A proline in a helical stretch of an antibiotic biosynthesis monooxygenase from Caldilineaceae marks the site studied here, and several side chains of an antibody Fv gather around it. All structures and outcomes are computational, decided by prediction rather than by an assay.

Target sequence: MYASIRKGAVNSESNIAEVVRAIETGAFPILRGIAGFESAYIVRGDNDTFVAISIFADRAAAEASNQLILDWLRQNLGPMLAGPPEVMVGQVMLQA

Starting Fv: VH: EVQLVQSGAEVKKPGESLKISCKASGYNSDLKLVGWVRQMPGKGLEWMGIINVPFSHARYSPSFQGQVTISADKSISTAYLQWSSLKASDTAMYYCARLDDSIDSFAYWGQGTLVTVSS VL: DIQMTQSPSSLSASVGDRVTITCQASQDEDDLYNWYQQKPGKAPKLLIYDADKLQTGVPSRFSGSGSGTDFTLTISSLQPEDIATYYCQQVDFTGRATFGQGTKVEIK

Folding the sequences together gives this model.
Amino acid sequence: MYASIRKGAVNSESNIAEVVRAIETGAFPILRGIAGFESAYIVRGDNDTFVAISIFADRAAAEASNQLILDWLRQNLGPMLAGPPEVMVGQVMLQA
Amino acid sequence: EVQLVQSGAEVKKPGESLKISCKASGYNSDLKLVGWVRQMPGKGLEWMGIINVPFSHARYSPSFQGQVTISADKSISTAYLQWSSLKASDTAMYYCARLDDSIDSFAYWGQGTLVTVSS
Amino acid sequence: DIQMTQSPSSLSASVGDRVTITCQASQDEDDLYNWYQQKPGKAPKLLIYDADKLQTGVPSRFSGSGSGTDFTLTISSLQPEDIATYYCQQVDFTGRATFGQGTKVEIK
Repeated sequence: MYASIRKGAVNSESNIAEVVRAIETGAFPILRGIAGFESAYIVRGDNDTFVAISIFADRAAAEASNQLILDWLRQNLGPMLAGPPEVMVGQVMLQA
Repeated sequence: EVQLVQSGAEVKKPGESLKISCKASGYNSDLKLVGWVRQMPGKGLEWMGIINVPFSHARYSPSFQGQVTISADKSISTAYLQWSSLKASDTAMYYCARLDDSIDSFAYWGQGTLVTVSS
Repeated sequence: DIQMTQSPSSLSASVGDRVTITCQASQDEDDLYNWYQQKPGKAPKLLIYDADKLQTGVPSRFSGSGSGTDFTLTISSLQPEDIATYYCQQVDFTGRATFGQGTKVEIK
């Protein structure tokens, strides 16, 4: 399994709860449409930061999701965010 | 395709308020990201700001922050540009532009609204 | 704020000539770079998006190239209907944009 991990921040004029709802209704369907998609999580951090974690069967699926989600974010949430999210792809080594 | 139709030309005096509109119509006419562009007579294009219509959240270029208000009414697919007190230097053509999601670029443009401010 | 420096400010060429317009961004960001054509009294028309991609309905004599901070619009064989002012544009992730100052193209 491979994870795509995206760390972003909501800008000071925007509401993180609205951003999370938009991700659920708009971005999660995109992820579910990728072959090999397994699960996704949105984690709220400190100071209006968030981490989006998406789990895929293989690295190619995880990497393919990055551009699709980046495009969706630019098109739908860009002005609400502090900037583009930082992105990492890695192998899932342990699961509990 | 979406078409953007802007409100008609305006002739105003300094100190008056003004709100101009940009209405989307046609197939797939939902507004998402709409930008506003100023073009002063004989000058180039200047990006004024953008609005995320579903969230009514606007961001402004630095030189326009506090000078205008960008707003929208998503129920009628309309974006607005508004001044509380016009100056003669606001005389310009104003365009709205809408993002094309398939290419992530502003491909749809209104016809422009000429605003003339003179005493 | 990023600045876009466009060159030349004007040019005059013959029908059939190859025309090249350049644009330089003040910073190398992972942004979108577009080219627009504007004829007098008309709204801008998108020609090239994302540096080198041709917009639907735009003649193939128009092409774009570049990366980093340096971008070029090329008209391979200038036509009479190409008399216009051309603008480059940078768009960042948050939807903020900047135009170059424009290049006026005329026919000799």

Residues are numbered sequentially along each chain, not by an antibody convention. The proline is target P79. The heavy chain covers it and nearby Q75 and N76, while the light chain reaches target L70 and the loop around P84. Each design is made from, and compared with, the best design so far.

Problem. What does heavy H57D do in CDR-H2?

Solution. Predicted binding is greatly reduced. The histidine lies against target E13, P79 and M80 and hydrogen-bonds to the P79 backbone. With aspartate, the Fv cannot be placed reliably, perhaps because a short acid covers less surface and repels E13.

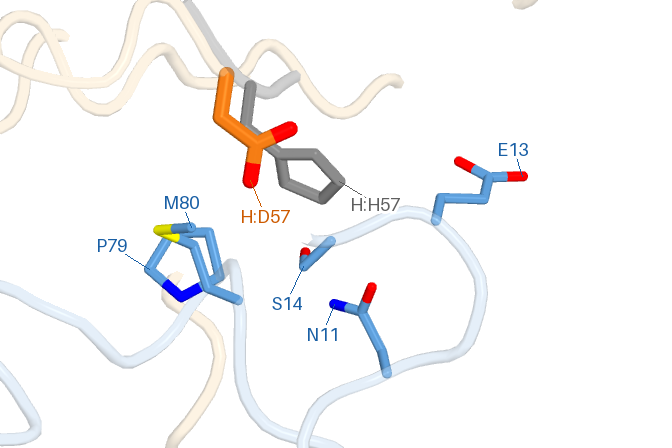
Heavy H57D near target E13, P79 and M80, with the old side chain gray, the new one orange and target residues blue. The close-ups each come from a single predicted structure, whose polar contacts are dashed; some don't hold up in repeat predictions, and the text doesn't count them.

Problem. How does heavy L33M, in CDR-H1, fare?

Solution. Predicted binding is essentially unchanged, so leucine stays. Leucine touches target Q75 and P79, whereas methionine touches N76 and P79. Either flexible or branched hydrophobic chains seem able to cover the proline.

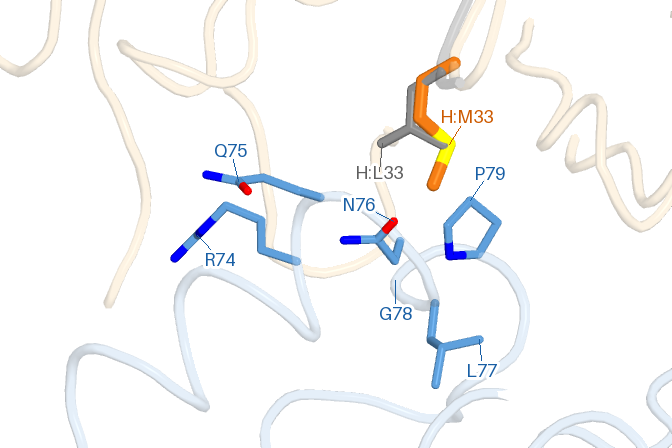
Heavy L33M beside target Q75, N76 and P79.

Problem. What follows from heavy I50Y in CDR-H2?

Solution. The design ranks far worse. Isoleucine rests on target P79, and tyrosine yields no dependable model of the complex. Its large ring may crowd the neighbors that share this proline.

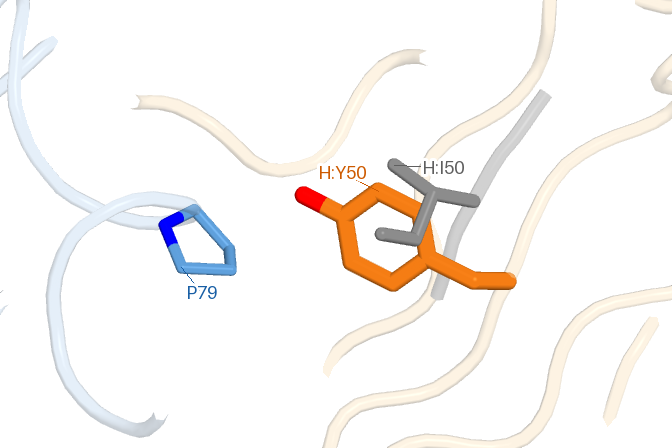
Heavy I50Y beside target P79.

Problem. What is the effect of light F93D+T94S in CDR-L3?

Solution. This is a much poorer predicted binder. Light F93 spans a largely nonpolar target patch including L70, L73, L81, P84 and P85, while T94 only grazes the target. The variant has no convincing binding mode. Replacing the ring with a charge is the likelier cause, though the substitutions are not separated.

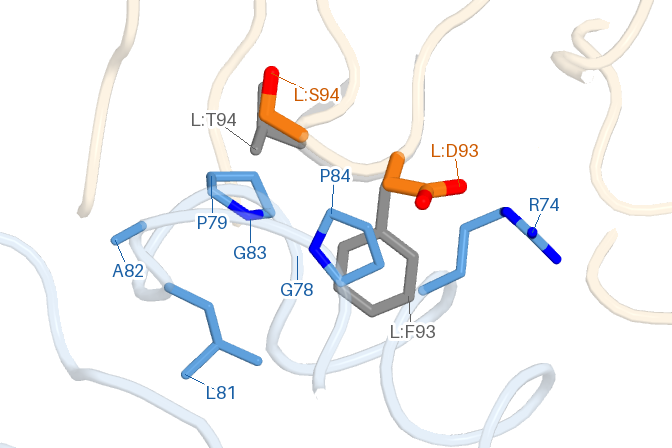
Light F93D+T94S overlaid on the earlier design's pose, near target R74, L81, G83 and P84.

Problem. How does heavy D101P + light F93T compare?

Solution. Predicted binding falls sharply, and the Fv's position becomes uncertain. Heavy D101, in CDR-H3, contacts target Q75 and hydrogen-bonds to it through its own backbone, which proline could distort. Threonine is probably too small for the patch under light F93. Either substitution could be responsible.

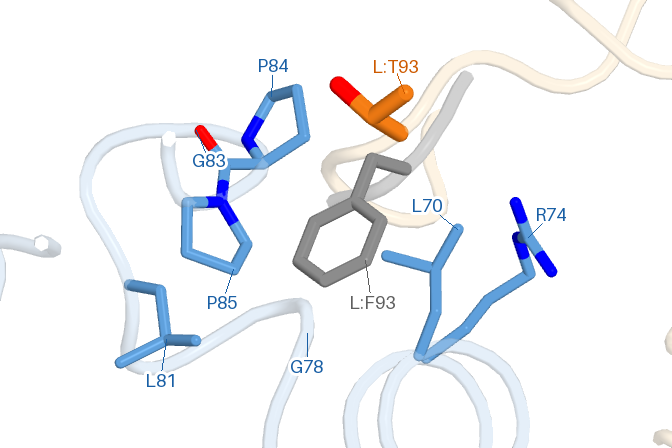
Light F93T overlaid on the earlier design's pose, near target L70, R74, L81 and P84.

Problem. What happens with heavy F55W + light F93H?

Solution. It ranks much worse, with no trustworthy placement. Heavy F55, in CDR-H2, sits against target E18, L77 and M80, where tryptophan may be too bulky. Histidine keeps a ring at light 93 but is more polar. All three designs replacing F93 share this outcome, although each includes a second substitution.

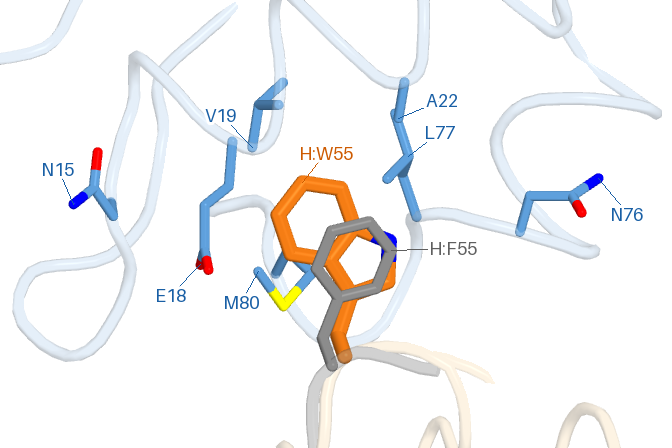
Heavy F55W overlaid on the earlier design's pose, near target E18, L77 and M80.

Problem. What does heavy D104N do in CDR-H3?

Solution. Predicted binding is improved, and this becomes the best design so far. Aspartate forms a salt bridge with target R74 and a hydrogen bond with Q75, but lies close to the like charge of D71. Asparagine hydrogen-bonds to both D71 and Q75 and leans on R74. Relieving the repulsion apparently outweighs losing the salt bridge and the contacts of light F93 with target G78 and L81.

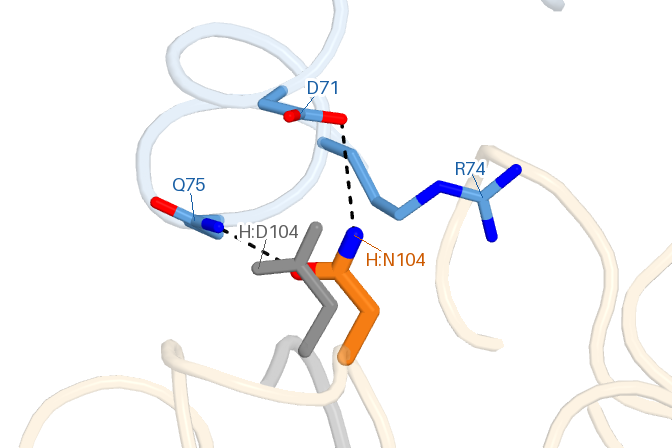
Heavy D104N among target D71, R74 and Q75.

Problem. How does heavy K32T+D101S fare?

Solution. The result is a far poorer predicted binder that cannot be positioned with confidence. Heavy K32, in CDR-H1, hydrogen-bonds to target N76, and D101 engages Q75. Threonine may fall short of N76 and serine may alter CDR-H3, but their shares are unknown.

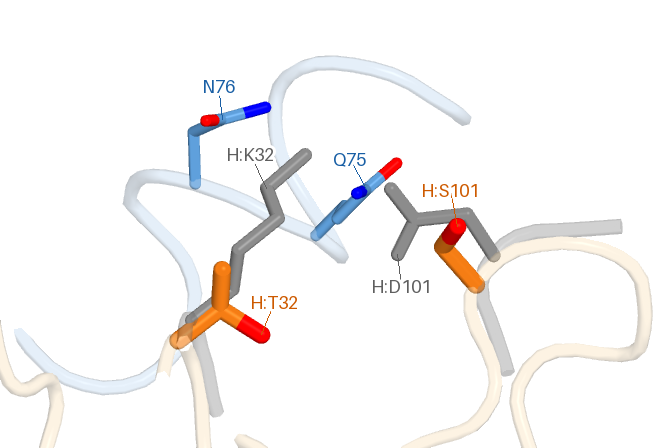
Heavy K32T+D101S beside target Q75 and N76.

Problem. What comes of heavy N52L in CDR-H2?

Solution. The design ranks better, and the substitution is carried forward. Asparagine hydrogen-bonds to the backbone of target N76, whereas leucine nestles against N76, L77, P79 and M80. Heavy I50 loses touch with P79, but covering this mostly hydrophobic surface seems worth more than the lost interactions.

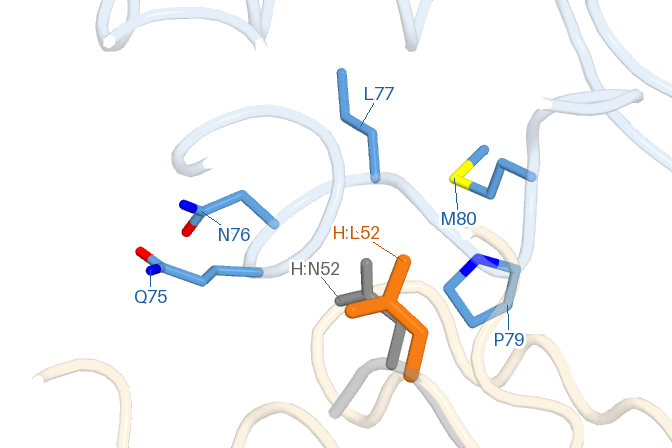
Heavy N52L beside target N76, L77, P79 and M80.

Problem. What is the effect of heavy L52F+L99I?

Solution. Predicted binding is strongly reduced. Phenylalanine retains target N76, P79 and M80 but misses L77. In CDR-H3, isoleucine gives up the contact of L99 with target Q75. Heavy L33, H57 and R59 also lose contacts, suggesting that one or both new shapes disturb the wider fit.

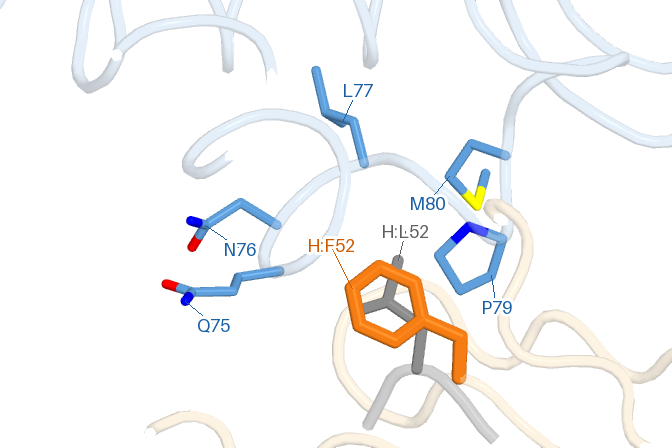
Heavy L52F near target N76, L77, P79 and M80.

Problem. What does light L32Y do in CDR-L1?

Solution. The ranking holds about level, and leucine remains. Both side chains lie against target R74, so the ring appears to offer little extra.

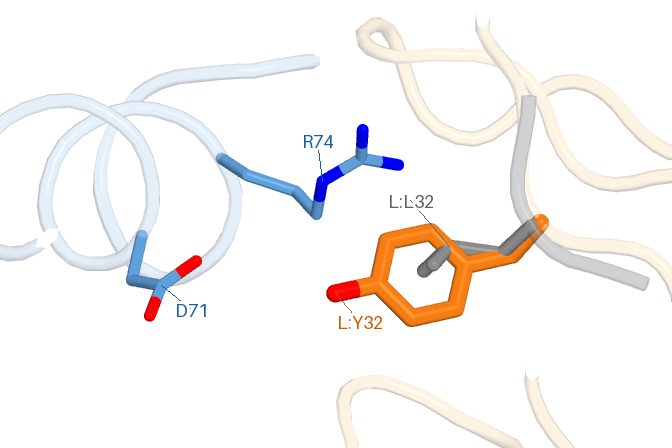
Light L32Y near target D71 and R74.

Problem. How does light D28G+D30F, in CDR-L1, compare?

Solution. It is a better predicted binder, and both substitutions are kept. Neither aspartate has a stable target contact, nor does the new glycine. Light F30 reaches target L70 and P84, and its backbone hydrogen-bonds to R74. That added surface plausibly helps, but removing two charges or loosening the loop could also contribute.

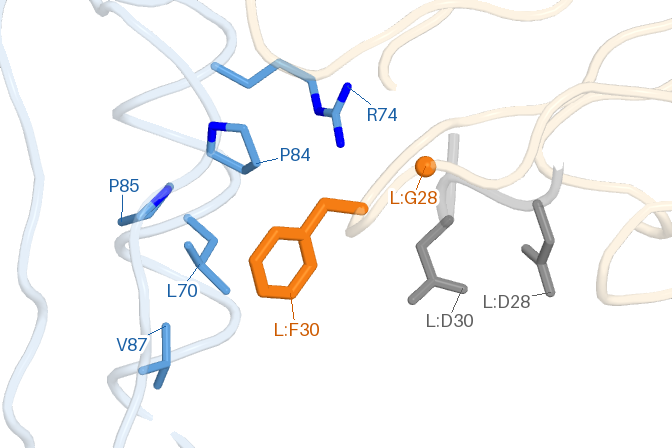
Light D28G+D30F near target L70, R74 and P84.

Problem. What follows from heavy H57R + light T94L?

Solution. Predicted binding stays about the same, and neither is adopted. Like histidine, arginine touches target E13, P79 and M80 and hydrogen-bonds to S14, but its bond to the target backbone moves from P79 to E13. Leucine extends light 94's contact from target G83 to G78, L81 and A82. More contacts need not mean a better rank.

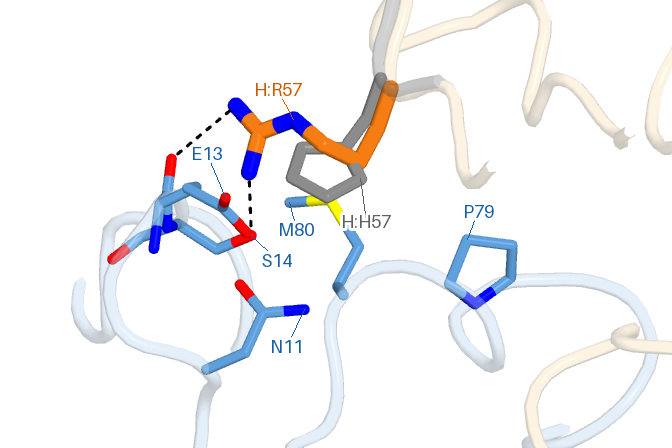
Heavy H57R near target E13, S14, P79 and M80.

Problem. What happens with light F30H?

Solution. It ranks about equally, so phenylalanine stays. Histidine preserves the contacts with target L70 and P84 and the backbone bond to R74, although light D92, F93 and T94 each shed an interaction. A more polar ring seems acceptable here.

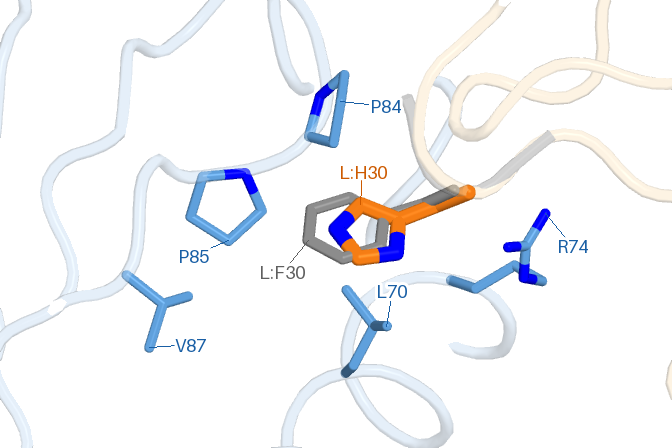
Light F30H near target L70, R74 and P84.

Problem. How does heavy N104S fare?

Solution. Predicted binding is roughly unchanged, and asparagine is retained. Serine keeps the hydrogen bond to target Q75 but loses D71 and R74. This suggests that the earlier gain owes more to removing the negative charge than to bonding with D71.

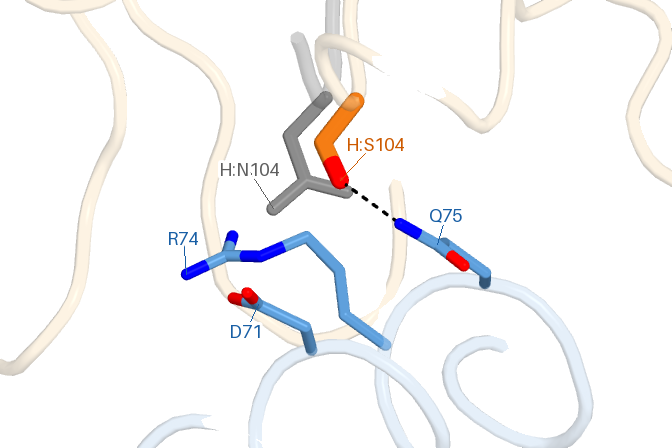
Heavy N104S among target D71, R74 and Q75.

Problem. What is the effect of heavy L33M+R59E?

Solution. The design ranks far worse. Methionine keeps leucine's contacts with target Q75 and P79. In CDR-H2, glutamate still touches P79 but trades arginine's hydrogen bond to the target L81 backbone for one to N11, and heavy H57 loses its bond to S14. Since L33M alone is neutral in the starting design, the charge reversal is the likelier cause.

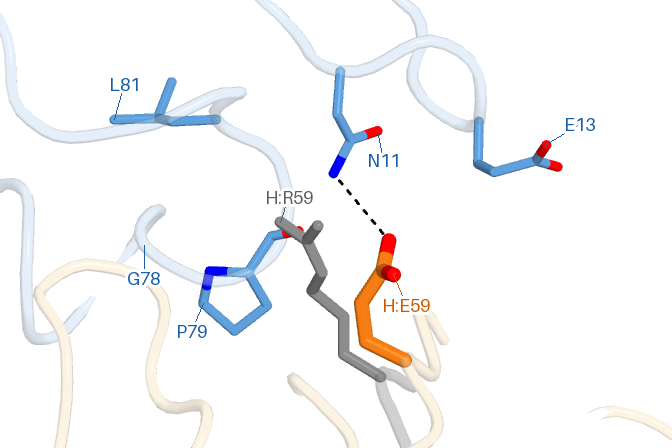
Heavy R59E near target N11, E13, P79 and L81.

The best design overall carries heavy N52L+D104N and light D28G+D30F. It ranks far better than the start, and its interface is modelled with confidence.

Final Fv: VH: EVQLVQSGAEVKKPGESLKISCKASGYNSDLKLVGWVRQMPGKGLEWMGIILVPFSHARYSPSFQGQVTISADKSISTAYLQWSSLKASDTAMYYCARLDDSINSFAYWGQGTLVTVSS VL: DIQMTQSPSSLSASVGDRVTITCQASQGEFDLYNWYQQKPGKAPKLLIYDADKLQTGVPSRFSGSGSGTDFTLTISSLQPEDIATYYCQQVDFTGRATFGQGTKVEIK

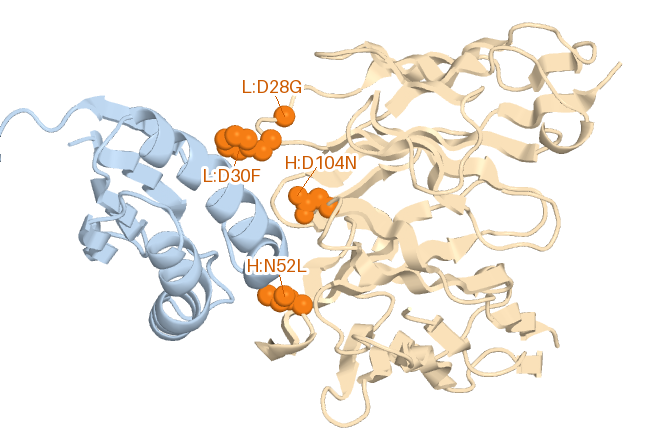
The whole final complex, with the target pale blue, the binder pale orange and side chains that differ from the start as orange spheres.

The predictions favor fitted hydrophobic side chains around target L77, P79 and M80: leucine at heavy 52, leucine or methionine at 33, and the original I50 and F55. Over target L70 and P84 they favor rings, with phenylalanine at light 93 and phenylalanine or histidine at light 30. Beside target D71 and Q75, heavy 104 does best with a neutral polar side chain. Histidine or arginine appears to suit heavy 57, and arginine heavy 59.

The predictions argue against acids at heavy 57, 59 and 104 and against tyrosine at heavy 50. Paired substitutions also suggest, less firmly, avoiding larger rings at heavy 52 and 55, avoiding small or polar residues at light 93, and preserving heavy K32, L99 and D101 against target Q75 and N76.